# Nanobody edits against a helix-turn-helix protein

The target is a helix-turn-helix domain-containing protein from Bacteroidota.

Target sequence: MNVELITRDDLEKFKKELFEEIRKHHPHPRRQEHEPRAWLKSFEVRKLLGISAGTLQNLRVNGTLPFKKIGGLMYYKYEDIQKLMEGGDDGE

Starting nanobody, numbered sequentially along the chain: EVQLVESGGGLVQAGGSLRLSCAASGFALSKAYTTWYRQAPGKEREWVAAIIGRNITLYADSVKGRFTISRDNSKNTVYLQMNSLKPEDTAVYYCNVLRLYPGGIYDEYWGQGTQVTVSS

Computed backbone of the complex, before any changes:
């Protein structure tokens, strides 16, 4: 007489299959990894934020986004962009 | 799990108004860069407006003075108030959310889009 037993491995397989099926119906956010860089060039900031060169210029001129001019090129700290976004969390 | 749900699109006559909503679950929009994009048939996706941090708002020149972006943190929802609509505003409008993390890592989310049609 054969007895069917549920092993720990069977439960882990079932758990994995269940989580995979749940994830198919609840898309996860796409994470994009970039090389760790302290400084971004203007075109990298524009690509990241989706903004025009004119809009980026306005952010520089009104002091919203700090920058450094080196050799005629504008550079922006990744950390400053991150801080700009985090400033919207007041008392949540 | 993170979800973005756009709503508020529809058909409207030129000169009319619509308010689009982008409701998020799974993270706080107050810590994100939320952007509205639009795409008309046969055209590339166009950046329209964005809200950053506490109250920094940005607009494309084509919508300045007509569109207003805002955020209600209690509802975790970003709005796009569209006034004085023109036929050239006809497009699918998409909500995009960007969150930056230390080390150059970021999350990007897109909604499904909501159709806006402006008749002349």

All structures and binding effects here are predicted by computation, not measured.

## The CDR loops and the target's acidic tail

What happens if the binder takes Tyr101 to Thr, Tyr106 to Arg and Asp107 to Thr? In the starting baseline, Tyr101's backbone hydrogen-bonds to target Tyr78, Tyr106 contacts target Gln32, His34 and Leu48, and Asp107 meets target Arg31.

Prediction: The ranking holds level, and the baseline stays. Thr101 keeps the backbone bond, but Arg106 only grazes Leu48, Thr107 has no steady partner, and binder Ile105 loses its bond to Tyr78. The lost contacts seem dispensable here.

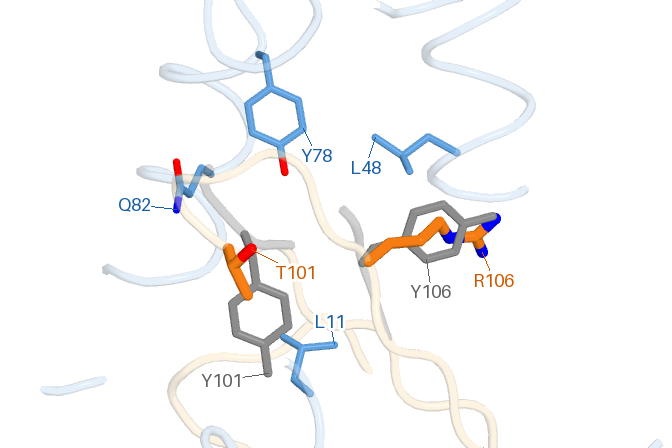
Tyr106 to Arg and Tyr101 to Thr near target Leu48 and Tyr78, old binder overlaid on the new pose, with old side chains gray, new ones orange and target residues blue. In every panel, a dashed line is a polar contact in that particular model; some don't hold up in repeat predictions, and the text doesn't count them.

What about Arg54 to Tyr with Gly104 to Asp? Arg54 lies against target Gly88 and forms a salt bridge with Asp90, while Gly104 brushes target His34 and Tyr78.

Prediction: The design ranks worse, with no reliable placement. Trading a positive charge for a negative one may suit this acidic-tailed target poorly.

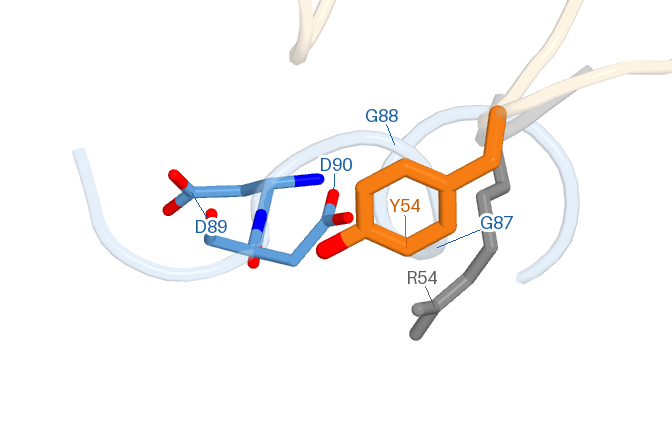
Arg54 to Tyr, overlaid on the earlier pose near target Asp89 and Asp90.

How do Ser30 to Arg, Ile52 to Phe and Asn55 to Arg fare? Ser30 skims target Met85, Gly88 and Asp89, Ile52 rests on target Leu84 and Met85, and Asn55 has no steady partner.

Prediction: The modelled interface improves, making this the baseline. Arg30 reaches target Glu92 and Arg55 pairs with Asp90, although binder Lys31 and Arg54 lose their salt bridges. Phe52 keeps both hydrophobic partners and may cover them more fully.

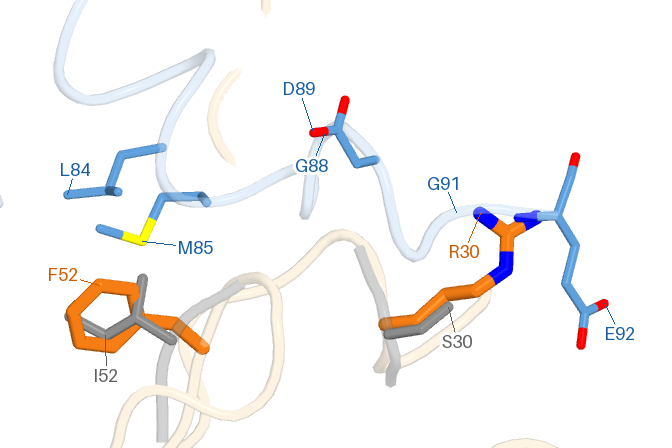
Ser30 to Arg and Ile52 to Phe near target Leu84, Met85 and Glu92.

## Around target Tyr78 and Met85

What follows from Arg54 to Gly, Leu100 to Val and Gly104 to Pro? Arg54 touches target Asp90, Leu100 nestles among target Leu48, Tyr78, Ile81, Gln82 and Met85, and Gly104 lightly meets target Glu35, Pro36 and Tyr78.

Prediction: The effect is negative. The binder shifts, Gly54 makes only faint contact, and Pro104 settles against Pro36 and Tyr78. Val100 retains just Gln82 and Met85, suggesting it is too short.

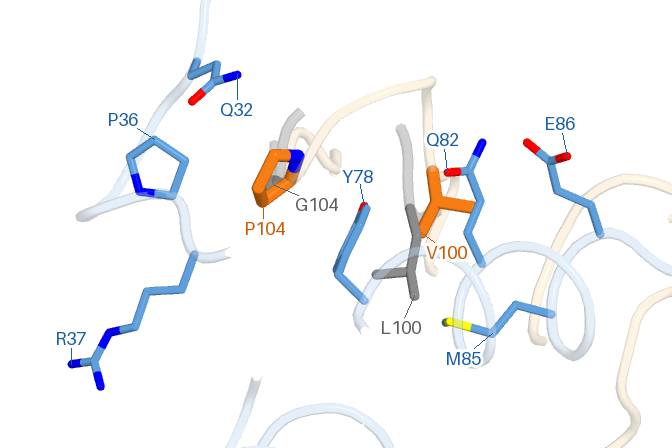
Leu100 to Val and Gly104 to Pro near target Pro36, Tyr78 and Met85.

Consider Tyr33 to Ser, Phe52 to Ile and Arg55 to Phe: what results? Tyr33 contacts target Leu49 and Met85 and hydrogen-bonds to Leu49's backbone. Phe52 covers target Leu84 and Met85, and Arg55 pairs with target Asp90.

Prediction: This ranks far worse, and no dependable pose emerges. The starting design has Ile52 and no Arg55, so losing Tyr33's ring and hydrogen bond is a plausible cause.

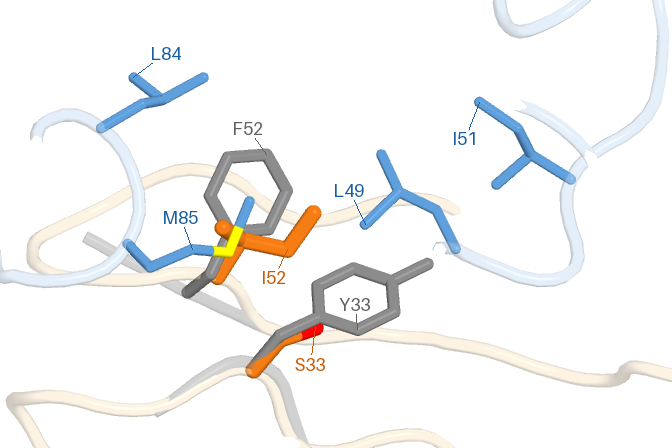
Phe52 to Ile and Tyr33 to Ser, overlaid on the earlier pose near target Leu49 and Met85.

Where do Gly53 to Ser, Leu100 to Met and Glu108 to Gln lead? Gly53 grazes target Leu84, Met85 and Gly87, Leu100 fills the patch between target Leu48 and Met85, and Glu108 has no lasting contact.

Prediction: The effect is positive, and all three join the baseline. Ser53 barely meets Leu84, while Gln108 hydrogen-bonds to Leu48's backbone. Met100 keeps leucine's partners and adds a backbone bond to target Gln82, perhaps helped by its flexibility. Binder Phe52 also reaches target Leu49.

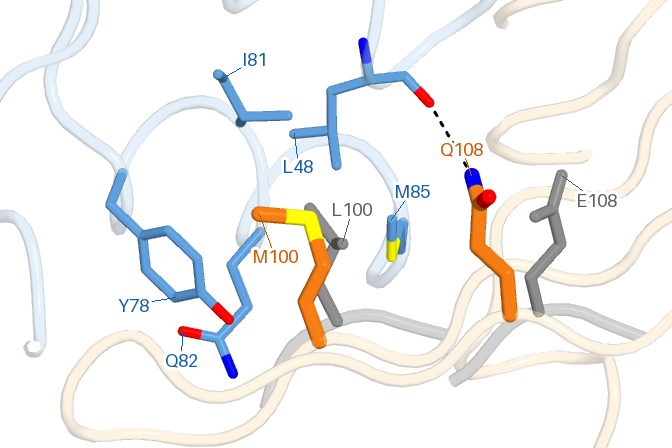
Leu100 to Met and Glu108 to Gln near target Leu48, Gln82 and Met85.

What do Phe52 to Tyr, Arg55 to Asn and Gly103 to Ser do? Phe52 spans target Leu49, Leu84 and Met85, Arg55 now lacks a steady partner, and Gly103 brushes target Pro36.

Prediction: The modelled interface deteriorates sharply. The binder moves, Tyr52 loses Leu49, and binder Met100 loses Met85. The other two edits leave their own contacts unchanged, so tyrosine's hydroxyl may fit this greasy site badly.

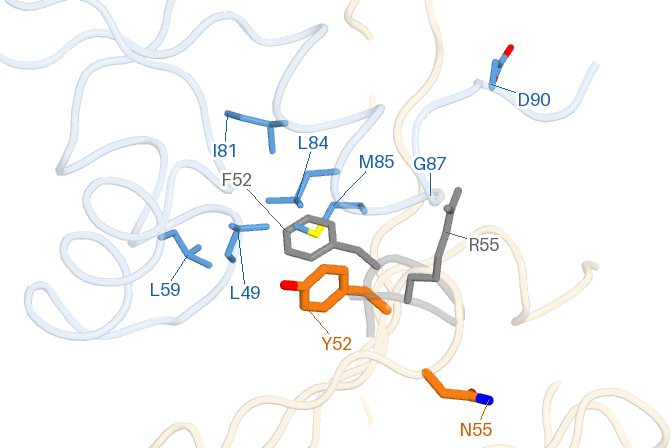
Phe52 to Tyr and Arg55 to Asn near target Leu49, Leu84 and Asp90.

And Ala32 to Gly with Gly104 to Pro? Ala32 just reaches target Met85, and Gly104 skims target His34 and Tyr78.

Prediction: The design ranks better and becomes the baseline. Gly32 still grazes Met85, while Pro104 presses against target Ala38 and Tyr78. Binder Gly103 gains a backbone bond to Tyr78, and binder Trp47 bonds to target Leu49's backbone. Proline may steady the loop, though it does not rescue the earlier Val100 design.

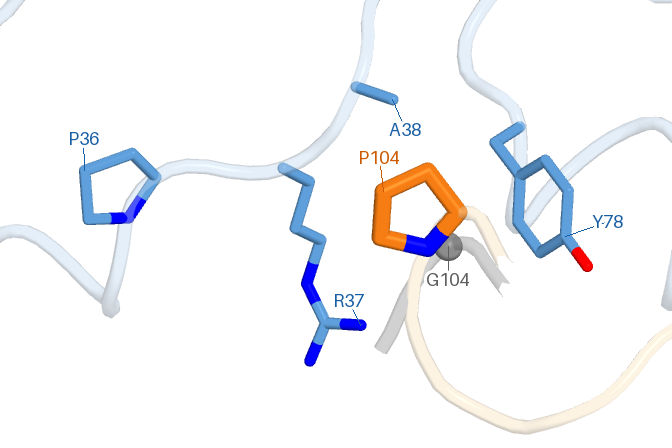
Gly104 to Pro near target Ala38 and Tyr78.

## The edges of the interface

What comes of Ala28 to Thr, Arg54 to Leu and Gly103 to Gln? Ala28 has no steady contact, Arg54 now only brushes target Gly88 and Glu92, and Gly103's backbone bonds to target Tyr78.

Prediction: The effect is neutral, so the baseline stands. The pose shifts, and neither Thr28 nor Leu54 finds a partner. Gln103 keeps the bond, which needs no particular side chain.

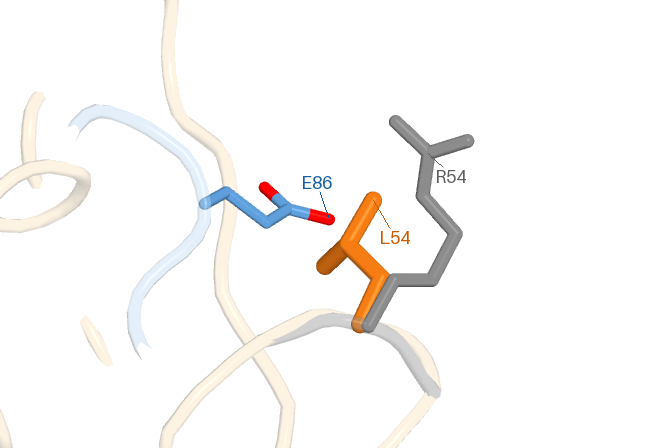
Arg54 to Leu near target Glu86, with the old binder overlaid on the new pose.

What if Arg54 to Leu and Gly103 to Gln come with Ile105 to Thr instead? Like Gly103, Ile105 meets target Tyr78 through its backbone.

Prediction: Again the ranking hardly moves, and nothing is carried forward. Both backbone bonds survive and Leu54 stays free, suggesting that these side chains matter little here.

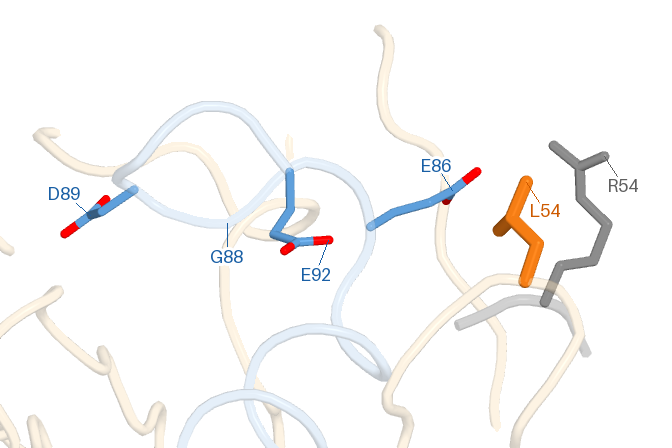
Arg54 to Leu near target Gly88 and Glu92.

How does Ile105 to Thr go with Tyr106 to Trp? Ile105 bonds to target Tyr78, and Tyr106 leans on target Leu48.

Prediction: The effect is strongly negative. Thr105 keeps its bond and Trp106 touches both Leu48 and Tyr78, but binder Met100 loses its bond to target Gln82. Since Thr105 is tolerated in the previous design, tryptophan's bulk is the likelier cause.

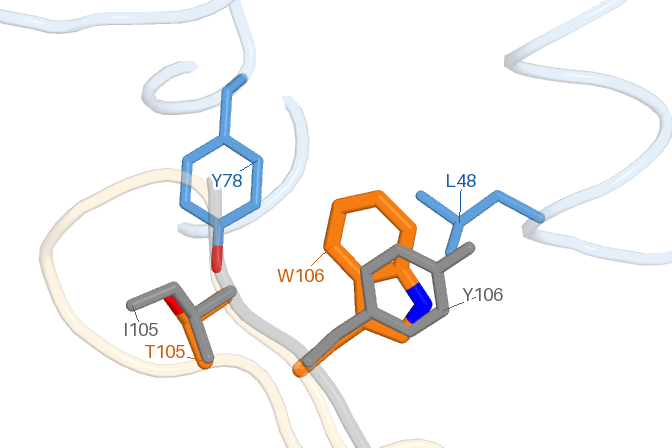
Tyr106 to Trp and Ile105 to Thr near target Leu48 and Tyr78.

## The hydrophobic centre and its neighbours

What changes with Arg30 to Lys, Met100 to Ile and Pro104 to Phe? Arg30 grazes target Met85, Met100 contacts target Tyr78, Ile81, Gln82 and Met85, and Pro104 meets target Ala38 and Tyr78.

Prediction: The design ranks much worse. Lys30 behaves like arginine, but Ile100 loses Ile81 and the Gln82 bond. Phe104 swaps Ala38 for target Leu40, and binder Gly103 loses its Tyr78 bond. As with valine, branching beside the backbone may suit position 100 poorly.

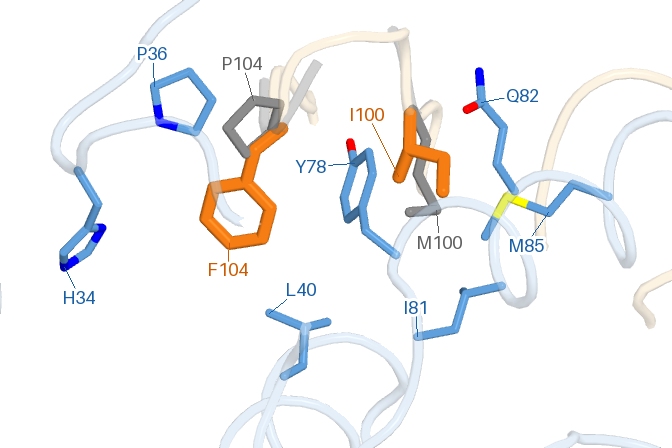
Met100 to Ile and Pro104 to Phe near target Leu40, Tyr78 and Ile81, with the old binder overlaid.

What of Leu98 to Ile and Pro104 to Ile? Leu98 bridges target Leu48 and Met85, while Pro104 sits on target Ala38 and Tyr78.

Prediction: The modelled interface deteriorates, although binder Arg30 gains a salt bridge to target Glu92. Ile98 loses Met85. Ile104 keeps proline's partners, but Gly103's bond disappears again, hinting that proline shapes the loop.

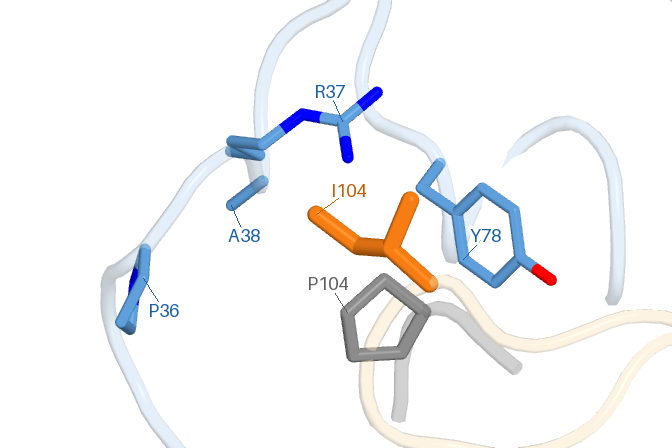
Pro104 to Ile near target Ala38 and Tyr78, with the old binder overlaid.

How do Arg30 to Ser and Phe52 to Met compare? Arg30 skims target Met85, and Phe52 covers target Leu49, Leu84 and Met85.

Prediction: They rank worse. Ser30 makes only light contact, and Met52 loses Met85. A flat ring probably spans this patch better, though the lost charge may also count.

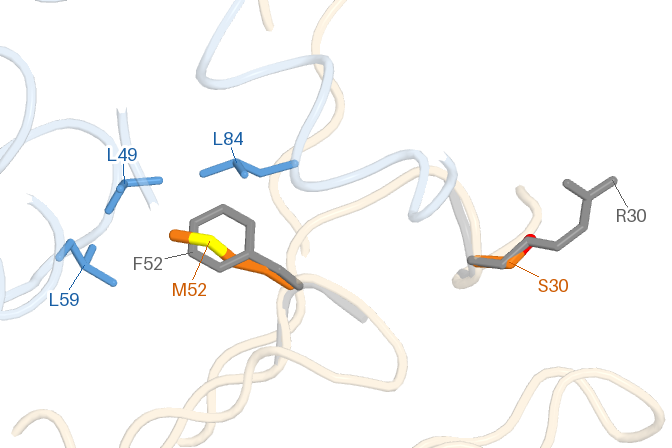
Phe52 to Met and Arg30 to Ser near target Leu49 and Leu84, with the old binder overlaid.

What happens with Arg30 to Val, Ile56 to Gly and Leu98 to Tyr? Arg30 brushes target Met85, Ile56 lies on target Thr64 and Leu84, and Leu98 touches target Leu48 and Met85.

Prediction: The effect is heavily negative, leaving no trustworthy pose. Glycine removes a hydrophobic side chain and tyrosine may crowd the centre, but their shares cannot be separated.

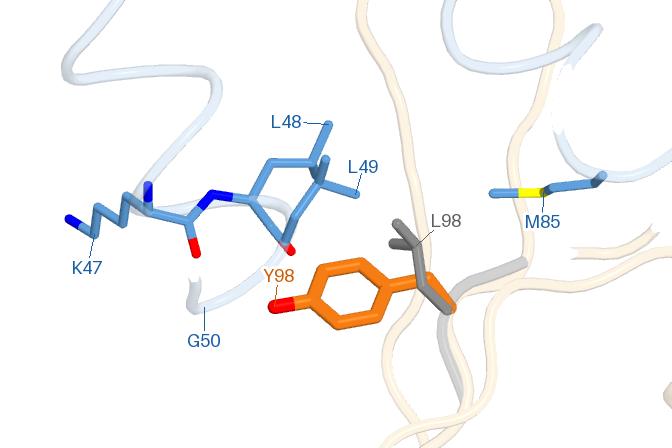
Leu98 to Tyr, overlaid on the earlier pose near target Leu48 and Met85.

What about Gly32 to Ala, Met100 to Leu and Tyr101 to Gln? Gly32 grazes target Met85, Met100 sits between target Tyr78 and Met85, and Tyr101's backbone bonds to target Tyr78 and Gln82.

Prediction: This ranks worse. Leu100 keeps methionine's contacts and adds target Leu48, but Gln101 loses the Gln82 bond and binder Trp47 its bond to target Leu49. Ala32 still grazes Met85, yet its methyl group may slightly disturb the fit.

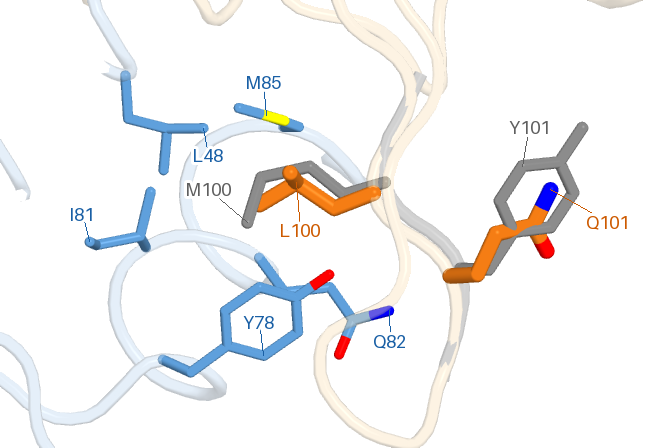
Met100 to Leu and Tyr101 to Gln near target Tyr78 and Gln82.

Where do Gly32 to Ser and Leu98 to Pro take the design? Gly32 lies beside target Met85, and Leu98 joins target Leu48 and Met85.

Prediction: The modelled interface deteriorates badly as the binder shifts. Ser32 still skims Met85, but Pro98 scarcely reaches Leu48, and binder Trp47 and Met100 lose their hydrogen bonds. Proline probably removes packing and distorts the base of CDR3.

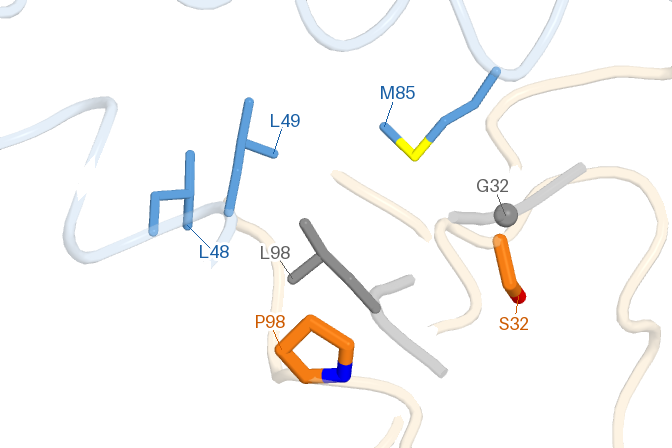
Leu98 to Pro and Gly32 to Ser near target Leu48 and Met85.

What results from Gly32 to Thr, Phe52 to Ile and Ser53 to Tyr? Gly32 borders target Met85, Phe52 covers target Leu49, Leu84 and Met85, and Ser53 brushes target Leu84 and Gly88.

Prediction: The design ranks far worse. Thr32 still grazes Met85 and Tyr53 meets target Gly87, but Ile52 loses Leu49 and binder Ile56 loses target Thr64. Lost aromatic coverage and added bulk nearby may both contribute.

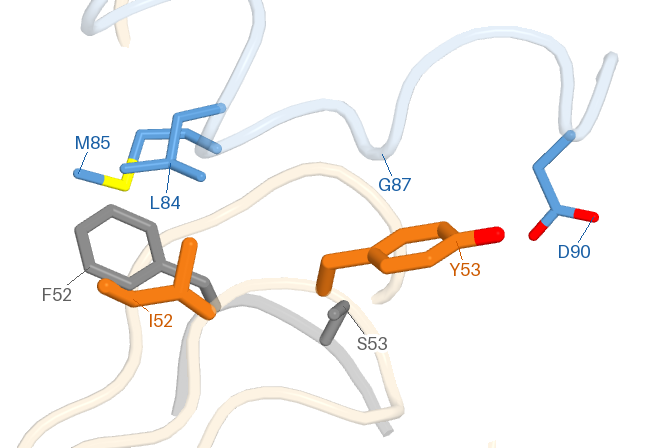
Phe52 to Ile and Ser53 to Tyr near target Leu84 and Gly87, with the old binder overlaid.

## What the target wants

The best design carries Arg30, Gly32, Phe52, Ser53, Arg55, Met100, Pro104 and Gln108. It ranks far better than the start, and its predicted interface is moderately confident.

Its sequence: EVQLVESGGGLVQAGGSLRLSCAASGFALRKGYTTWYRQAPGKEREWVAAIFSRRITLYADSVKGRFTISRDNSKNTVYLQMNSLKPEDTAVYYCNVLRMYPGPIYDQYWGQGTQVTVSS

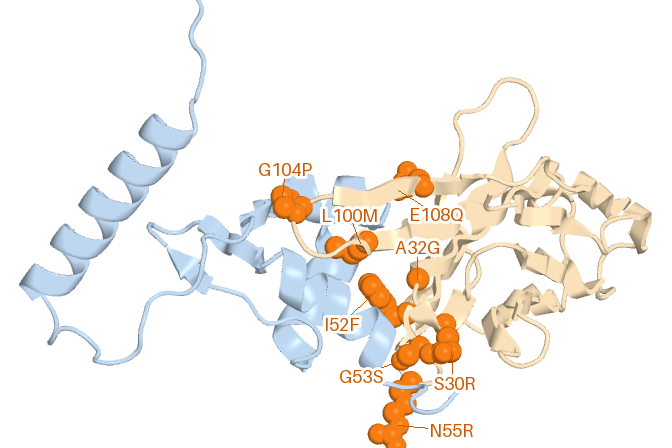
The final complex, with the target pale blue, the binder pale orange and side chains differing from the start as orange spheres.

The predictions favor close hydrophobic coverage of target Leu48, Leu49, Ile81, Leu84 and Met85. On the binder, that means aromatic Tyr33 and Phe52, leucine at 98, and a longer aliphatic side chain such as methionine at 100. Binder Trp47, Ile56 and Leu58 extend the contact across target Ile51, Thr55, Leu59 and Thr64. Around target Tyr78, the predictions favor Pro104 and backbone hydrogen bonds from binder positions 101, 103 and 105. Salt bridges to the acidic tail come and go, and seem secondary.

Because edits come in groups, the cautions are inferences. The predictions disfavor replacing binder Tyr33, Phe52 or Leu98, enlarging Gly32, and placing valine or isoleucine at 100 or tryptophan at 106.